# Fitting a minibinder to a tetratricopeptide repeat protein

A tyrosine stands at the center of this binding site, on a helical surface it shares with a tryptophan and several small alanines. The target is a tetratricopeptide repeat protein from Actinomycetes, and its partner is a 92-residue helical minibinder. All structures and binding effects here are computed by a model, not measured.

Target sequence: MRKRALDLLKGTADRRVKAATWDAYGYAHHQLGQHQQATDCYRQTLELYRHLGERFGEAETLTRLGDSHHAADETAAARDTWQRALAILDDLGHPDAVQVRTTLNTLT

Starting binder: QSKYSSYVLFIESEEGKKFLAALNRGDLEAAAKYLIKLLDKLADEPDVPEELIAILAALAENFAEASSISEETAKKLRKRWEKFKKKQKKKQ

Predicted structure:
């Protein structure tokens, strides 16, 4: 029991590092206009945050993924992705929902 | 030229490529060591964007707390991060 709990804590910390790194590379690719590479990175981040149960990290990543879709003129994908982020933020009662909702309302 | 060069260095430098390769093979110790080298190179860039600085802060924090890296490497990373931050502060 105690050993298994310690093993889970170790795996969680390492998975957080991987999520942070993929997020960083996704953002860097996004800033360079390399939107397919940014999208690929953010999907790795999403997978890790979902495994970790990190609801806020998942929502932040979905927001950035939506931003990359929007920058690539993929409006439908951007809307869908931002709507998923908003759903999580609303469920958490998180104030970032205001900004995401504003972004969605501006879209069309 | 200057802000995009920092993002290019982060991704496309030898250190950046090795950092990602180490991460992909699950070698967080090696990845942390390459992150230290990346911080050193980025410290010499004339104009590192604030958004990249915030990203690097998150990386340094998460790597320093990772269970898979040695205490020696974590201490070195914290020290190089503090040096990087000091370099980014403009002359007072």
């Amino acid at each position: 029991m105690r050993k298994r709990a310690l093993d889970l804590l170790k795996g969680t910390a390492d998975r957080r590092v991987k999520a942070a790194t993929w997020d960083a590379y996704g953002y860097a690719h996004h800033q360079l206009g390399q939107h397919q590479q940014a999208t690929d990175c953010y999907r790795q981040t999403l997978e890790l945050y979902r495994h970790l149960g990190e609801r806020f990290g998942e929502a932040e990543t979905l927001t950035r993924l939506g931003d990359s879709h929007h920058a690539a003129d993929e409006t439908a994908a951007a809307r869908d992705t931002w709507q998923r982020a908003l759903a999580i933020l609303d469920d958490l009662g998180h104030p970032d929902a205001v900004q995401v909702r504003t972004t969605l309302n501006t879209l069309t | 030229q200057s802000k995009y060069s920092s993002y290019v260095l982060f991704i496309e430098s030898e250190e950046g490529k090795k950092f990602l390769a180490a991460l992909n093979r699950g070698d967080l110790e090696a990845a942390a060591k390459y992150l230290i080298k990346l911080l050193d190179k980025l410290a010499d860039e004339p104009d590192v964007p604030e958004e990249l600085i915030a990203i690097l802060a998150a990386l340094a924090e998460n790597f320093a707390e990772a269970s898979s890296i040695s205490e020696e490497t974590a201490k070195k990373l914290r020290k190089r991060w503090e040096k990087f931050k000091k370099k980014q502060k403009k002359k007072q």

Each variant mutates the template, meaning the best binder so far, and is compared with it.

## 1. Phe10Tyr

Phe10Tyr ranks lower than the starting design. In the binder's first helix, either ring lies against target Ala24, Tyr25 and Ala28, so the contacts do not explain the drop. One possibility is that the added hydroxyl is costly to bury on this largely nonpolar patch.

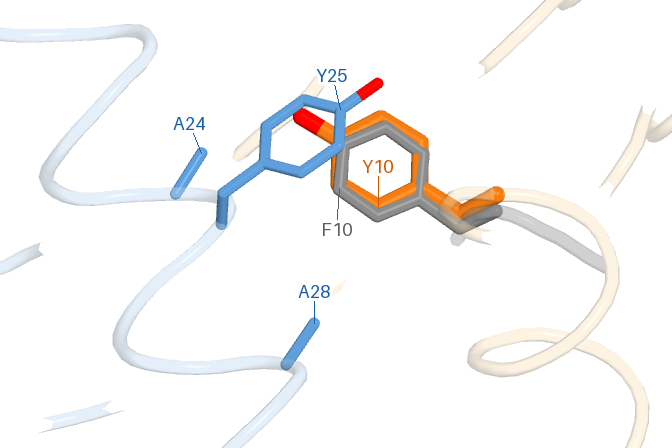
Phe10Tyr, with the old side chain in gray, the new one in orange, and target Ala24, Tyr25 and Ala28 in blue. In every panel, a dashed line is a polar contact in that particular model; the discussion ignores those that don't recur across predictions.

## 2. Gly16Gln + Leu59Glu

The calculation disfavors Gly16Gln + Leu59Glu. In the binder's second helix, Gln16 touches target Tyr25 but lacks glycine's backbone hydrogen bond to it. In the fourth helix, Glu59 only grazes target Ala20, Thr21 and Ala24, which leucine covered. Binder Phe19, Leu20 and Asn62 also lose contacts. Either mutation could be responsible.

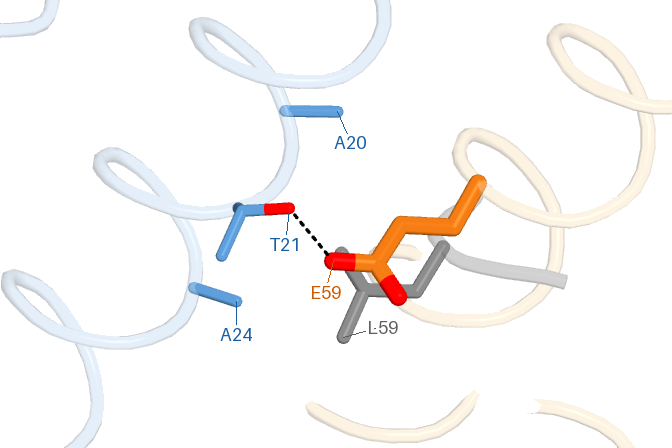
Leu59Glu beside target Ala20, Thr21 and Ala24.

## 3. Leu59Asp

Leu59Asp ranks far lower. The model cannot place this binder reliably, so its new contacts are unknown. A short, charged side chain probably makes a poor substitute for leucine against the methyl groups of target Ala20, Thr21 and Ala24.

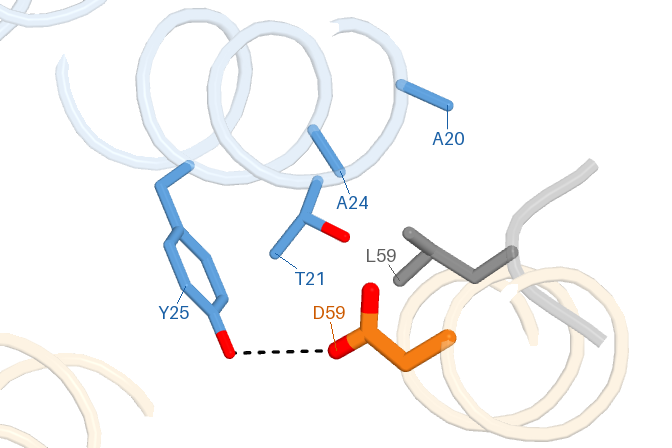
Leu59Asp with target Ala20, Thr21, Ala24 and Tyr25.

## 4. Tyr4Thr

Tyr4Thr leaves the ranking about the same and is not kept. Near the start of the binder's first helix, tyrosine reaches target Gln31 and Leu32, while threonine reaches only the leucine. The contact with target Gln31 from this position appears dispensable.

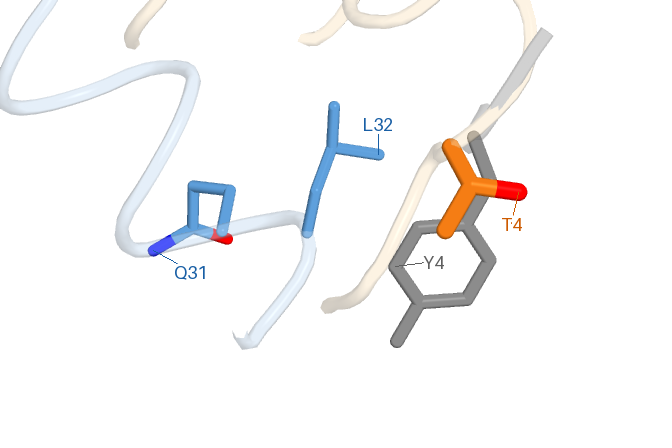
Tyr4Thr near target Gln31 and Leu32.

## 5. Ala66Leu

Ala66Leu is favored by the calculation and becomes the template. From a binder loop, alanine scarcely reaches target Ala13, Asp14 and Val17; leucine settles against Ala13 and Val17.

Elsewhere, binder Leu59 loses target Ala24, binder Asn62 loses target Ala20, and binder Ser67 gives up its hydrogen bond to the backbone of target Lys10. The added nonpolar packing seems to outweigh these losses.

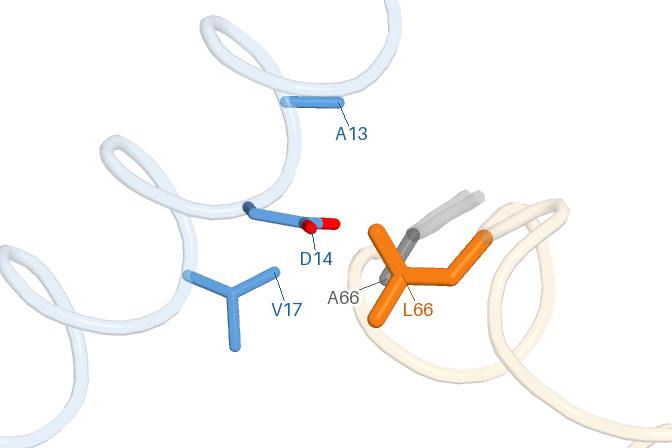
Ala66Leu with target Ala13, Asp14 and Val17.

## 6. Leu20Tyr

With Leu20Tyr, the design ranks far lower. Both side chains contact target Trp22 and Tyr25 from the second helix, but a backbone hydrogen bond that the template makes from binder Phe10 to target Tyr25 disappears. The larger, more rigid ring may disturb the fit around these aromatic residues.

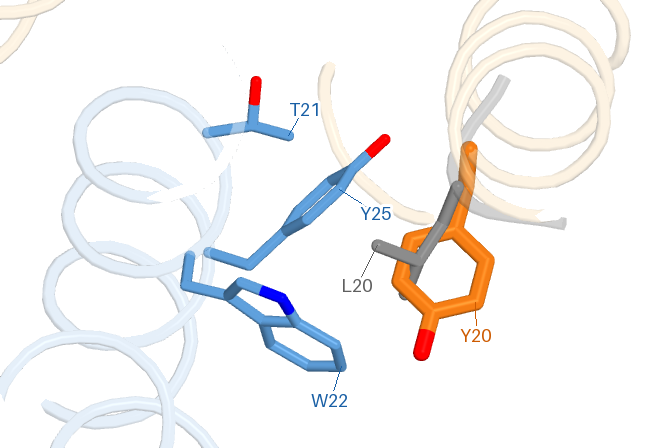
Leu20Tyr beside target Thr21, Trp22 and Tyr25.

## 7. Phe10Tyr

Phe10Tyr, now on the template containing Leu66, is again disfavored. The ring still meets target Ala24, Tyr25 and Ala28, but the residue's backbone hydrogen bond to Tyr25 is lost. The predicted preference for phenylalanine thus holds in both backgrounds.

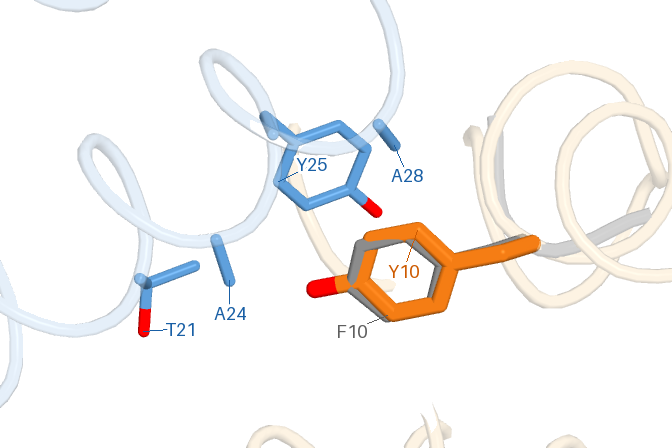
Phe10Tyr with target Thr21, Ala24, Tyr25 and Ala28.

## 8. Ile11Val + Ser67Asp

Ile11Val + Ser67Asp ranks higher, and both mutations enter the template. In the first helix, valine keeps isoleucine's contacts with target Tyr25 and His29 but no longer reaches Ala28. In the loop, serine only brushed target Lys10, and aspartate has no lasting partner.

Binder Glu12 gains a hydrogen bond to target Gln34, perhaps because the first helix sits differently. This variant alone cannot assign credit to either mutation.

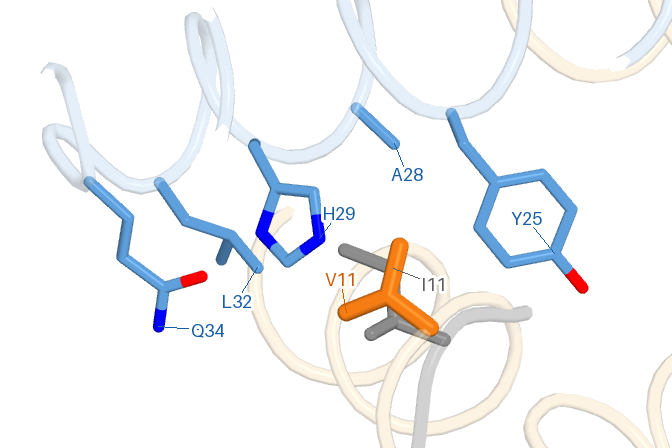
Ile11Val among target Tyr25, Ala28, His29, Leu32 and Gln34.

## 9. Asp67Ser

The reversion Asp67Ser ranks level with the template, which keeps Asp67. Serine restores only a glancing contact with target Lys10. Since undoing this mutation changes so little, Ile11Val probably supplied the preceding gain.

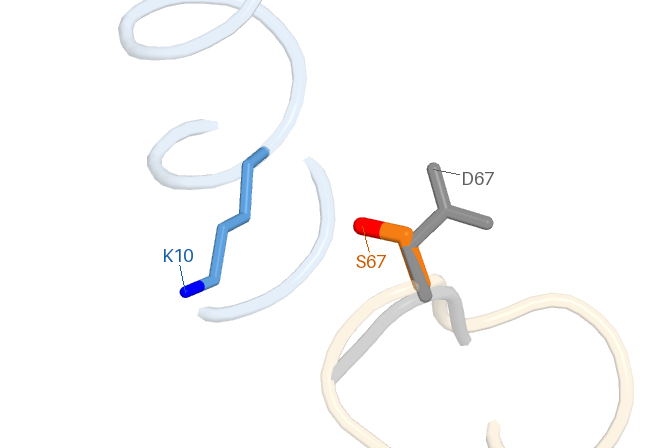
Asp67Ser near target Lys10.

## 10. Leu23Ala

The calculation favors Leu23Ala, and it is carried forward. Leucine in the second helix touched target Lys18 and Thr21; alanine keeps only Thr21. Its binder neighbor Asn24 now rests against target Lys18 and hydrogen-bonds to target Trp22.

Binder Glu12 loses its bond to target Gln34, and binder Leu59 loses target Thr21. Even so, removing bulk may help by letting a neighbor approach the target more closely.

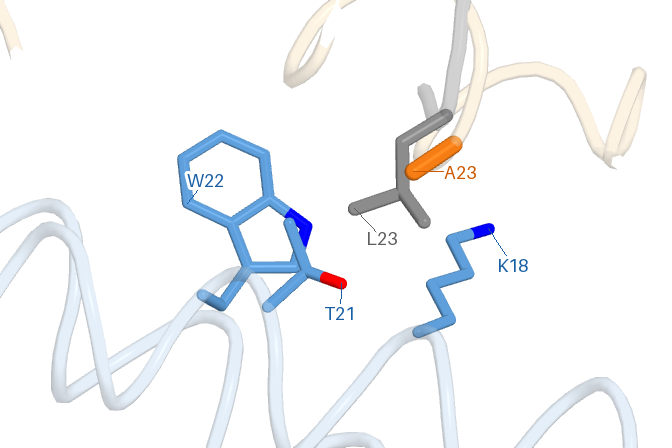
Leu23Ala with target Lys18, Thr21 and Trp22.

## 11. Val11Ser

Val11Ser is neither favored nor disfavored, so valine stays. Serine retains the contact with target Tyr25 and drops the one with His29, while binder Glu12 regains its hydrogen bond to target Gln34. These changes may offset each other.

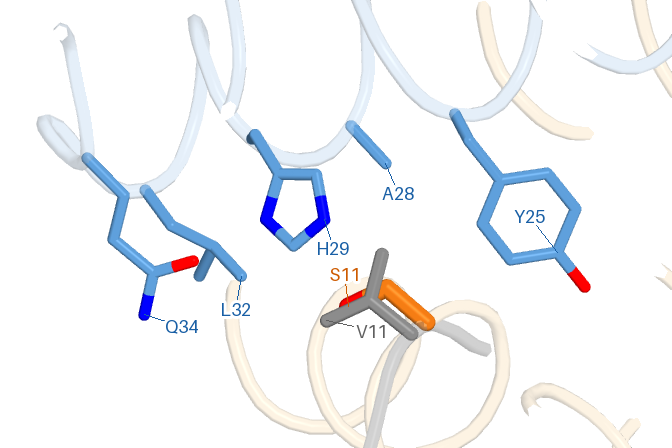
Val11Ser among target Tyr25, Ala28, His29, Leu32 and Gln34.

## 12. Gly16Met + Leu66Ile

Gly16Met + Leu66Ile is strongly disfavored. Isoleucine preserves the loop's contacts with target Ala13 and Val17. Methionine touches target Tyr25, but that tyrosine loses its hydrogen bonds to the binder backbone at positions 10 and 16, along with its packing against binder Phe19. New contacts from binder Val11 and Asn62 do not compensate.

The pattern resembles variant 2 and casts suspicion on replacing glycine, although neither variant isolates that change.

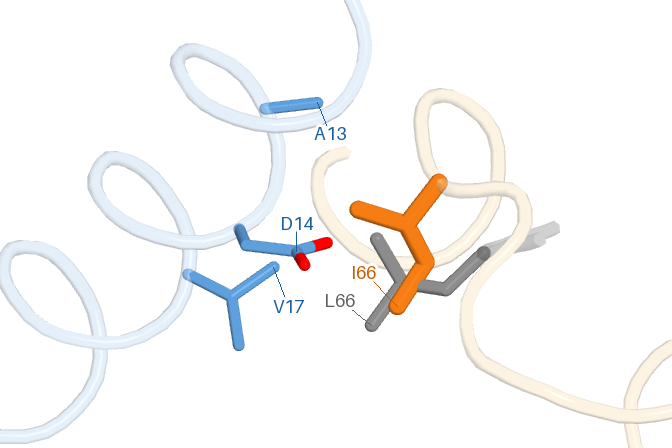
Leu66Ile beside target Ala13, Asp14 and Val17.

## 13. Phe19Arg + Asn24Gln

Phe19Arg + Asn24Gln ranks far lower, with no dependable bound arrangement. In the template's second helix, Phe19 covers target Thr21 and Tyr25, and Asn24 hydrogen-bonds to target Lys18 and Trp22. Arginine brings charge to an aromatic contact, and the longer glutamine could misplace its amide. Either or both may matter.

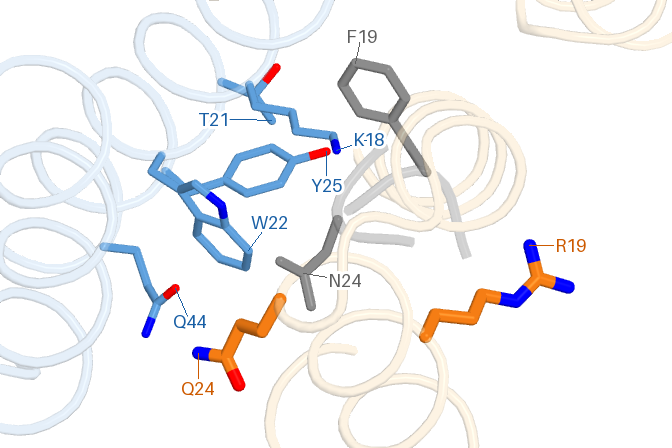
Phe19Arg + Asn24Gln with target Lys18, Thr21, Trp22, Tyr25 and Gln44.

## 14. Tyr7Phe + Leu20Ala

Tyr7Phe + Leu20Ala is disfavored by the calculation. In the first helix, phenylalanine keeps tyrosine's contacts with target Tyr27, Ala28, Gln31 and Leu32. Binder Ala20 still touches target Tyr25 but falls short of Trp22.

Among other shifts, binder Asn24 loses its packing against target Lys18 and its bond to target Trp22. Shortening the leucine is the likelier cause, though it is not tested alone.

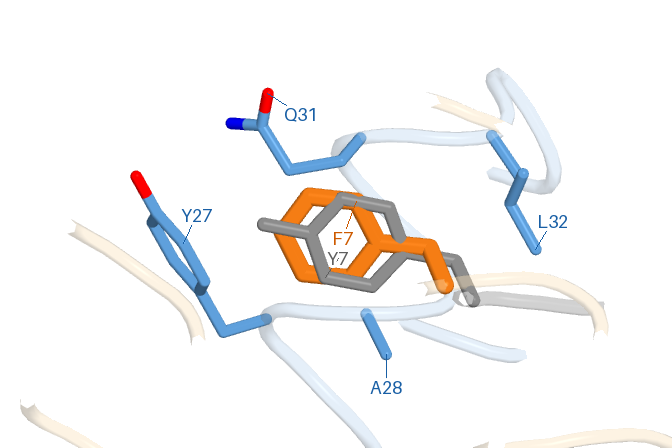
Tyr7Phe with target Tyr27, Ala28, Gln31 and Leu32.

## 15. Leu28Tyr

The ranking hardly moves with Leu28Tyr, and leucine is retained. From the binder's third helix, both residues contact target Asp14, and tyrosine adds a hydrogen bond to its backbone. Binder Leu59 regains target Thr21, while binder Asn24 loses packing against target Lys18. An extra hydrogen bond need not improve predicted binding.

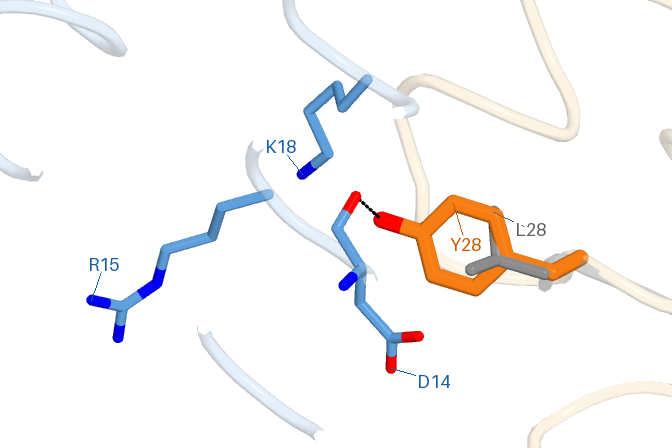
Leu28Tyr near target Asp14, Arg15 and Lys18.

## 16. Asn62Met

Asn62Met ranks about equal to the template and is not adopted. Asparagine in the fourth helix just skims target Val17, whereas methionine lies across target Arg16, Val17 and Ala20. The contacts do not explain why broader coverage brings no gain.

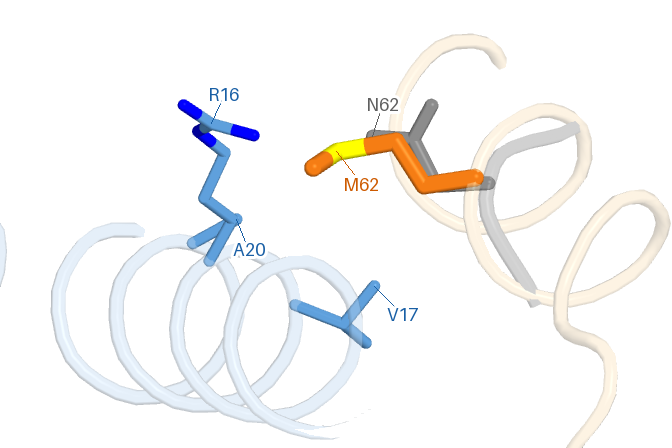
Asn62Met beside target Arg16, Val17 and Ala20.

## The final design and what the target favors

The best design is variant 10, carrying Ile11Val + Leu23Ala + Ala66Leu + Ser67Asp. It ranks far higher than the start, and its interface is predicted with confidence.

Final binder: QSKYSSYVLFVESEEGKKFLAAANRGDLEAAAKYLIKLLDKLADEPDVPEELIAILAALAENFAELDSISEETAKKLRKRWEKFKKKQKKKQ

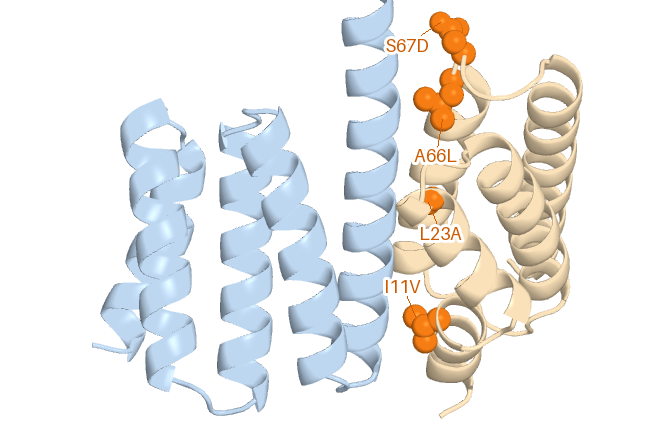
The final complex, with the target in pale blue, the binder in pale orange, and the mutated side chains as orange spheres.

The predictions favor a close, largely nonpolar fit around target Tyr25 and Trp22. The binder supplies it with phenylalanine at positions 10 and 19 and leucine at 20, supported by hydrogen bonds from the Gly16 backbone and Asn24. The evidence for positions 16, 19 and 24 comes only from paired mutations.

Along the rest of the site, the calculation prefers leucine at binder position 59, facing target Ala20, and at 66, facing target Ala13 and Val17. Smaller side chains do better at binder positions 11 (valine or serine) and 23 (alanine). Binder Tyr7 covers the patch around target Ala28, while binder positions 4, 28, 62 and 67 tolerate the substitutions tried.

The predictions argue against an acidic residue at binder position 59 and tyrosine at 10 or 20. Less certainly, they also discourage a bulky side chain at 16, alanine at 20, and arginine at 19 combined with glutamine at 24.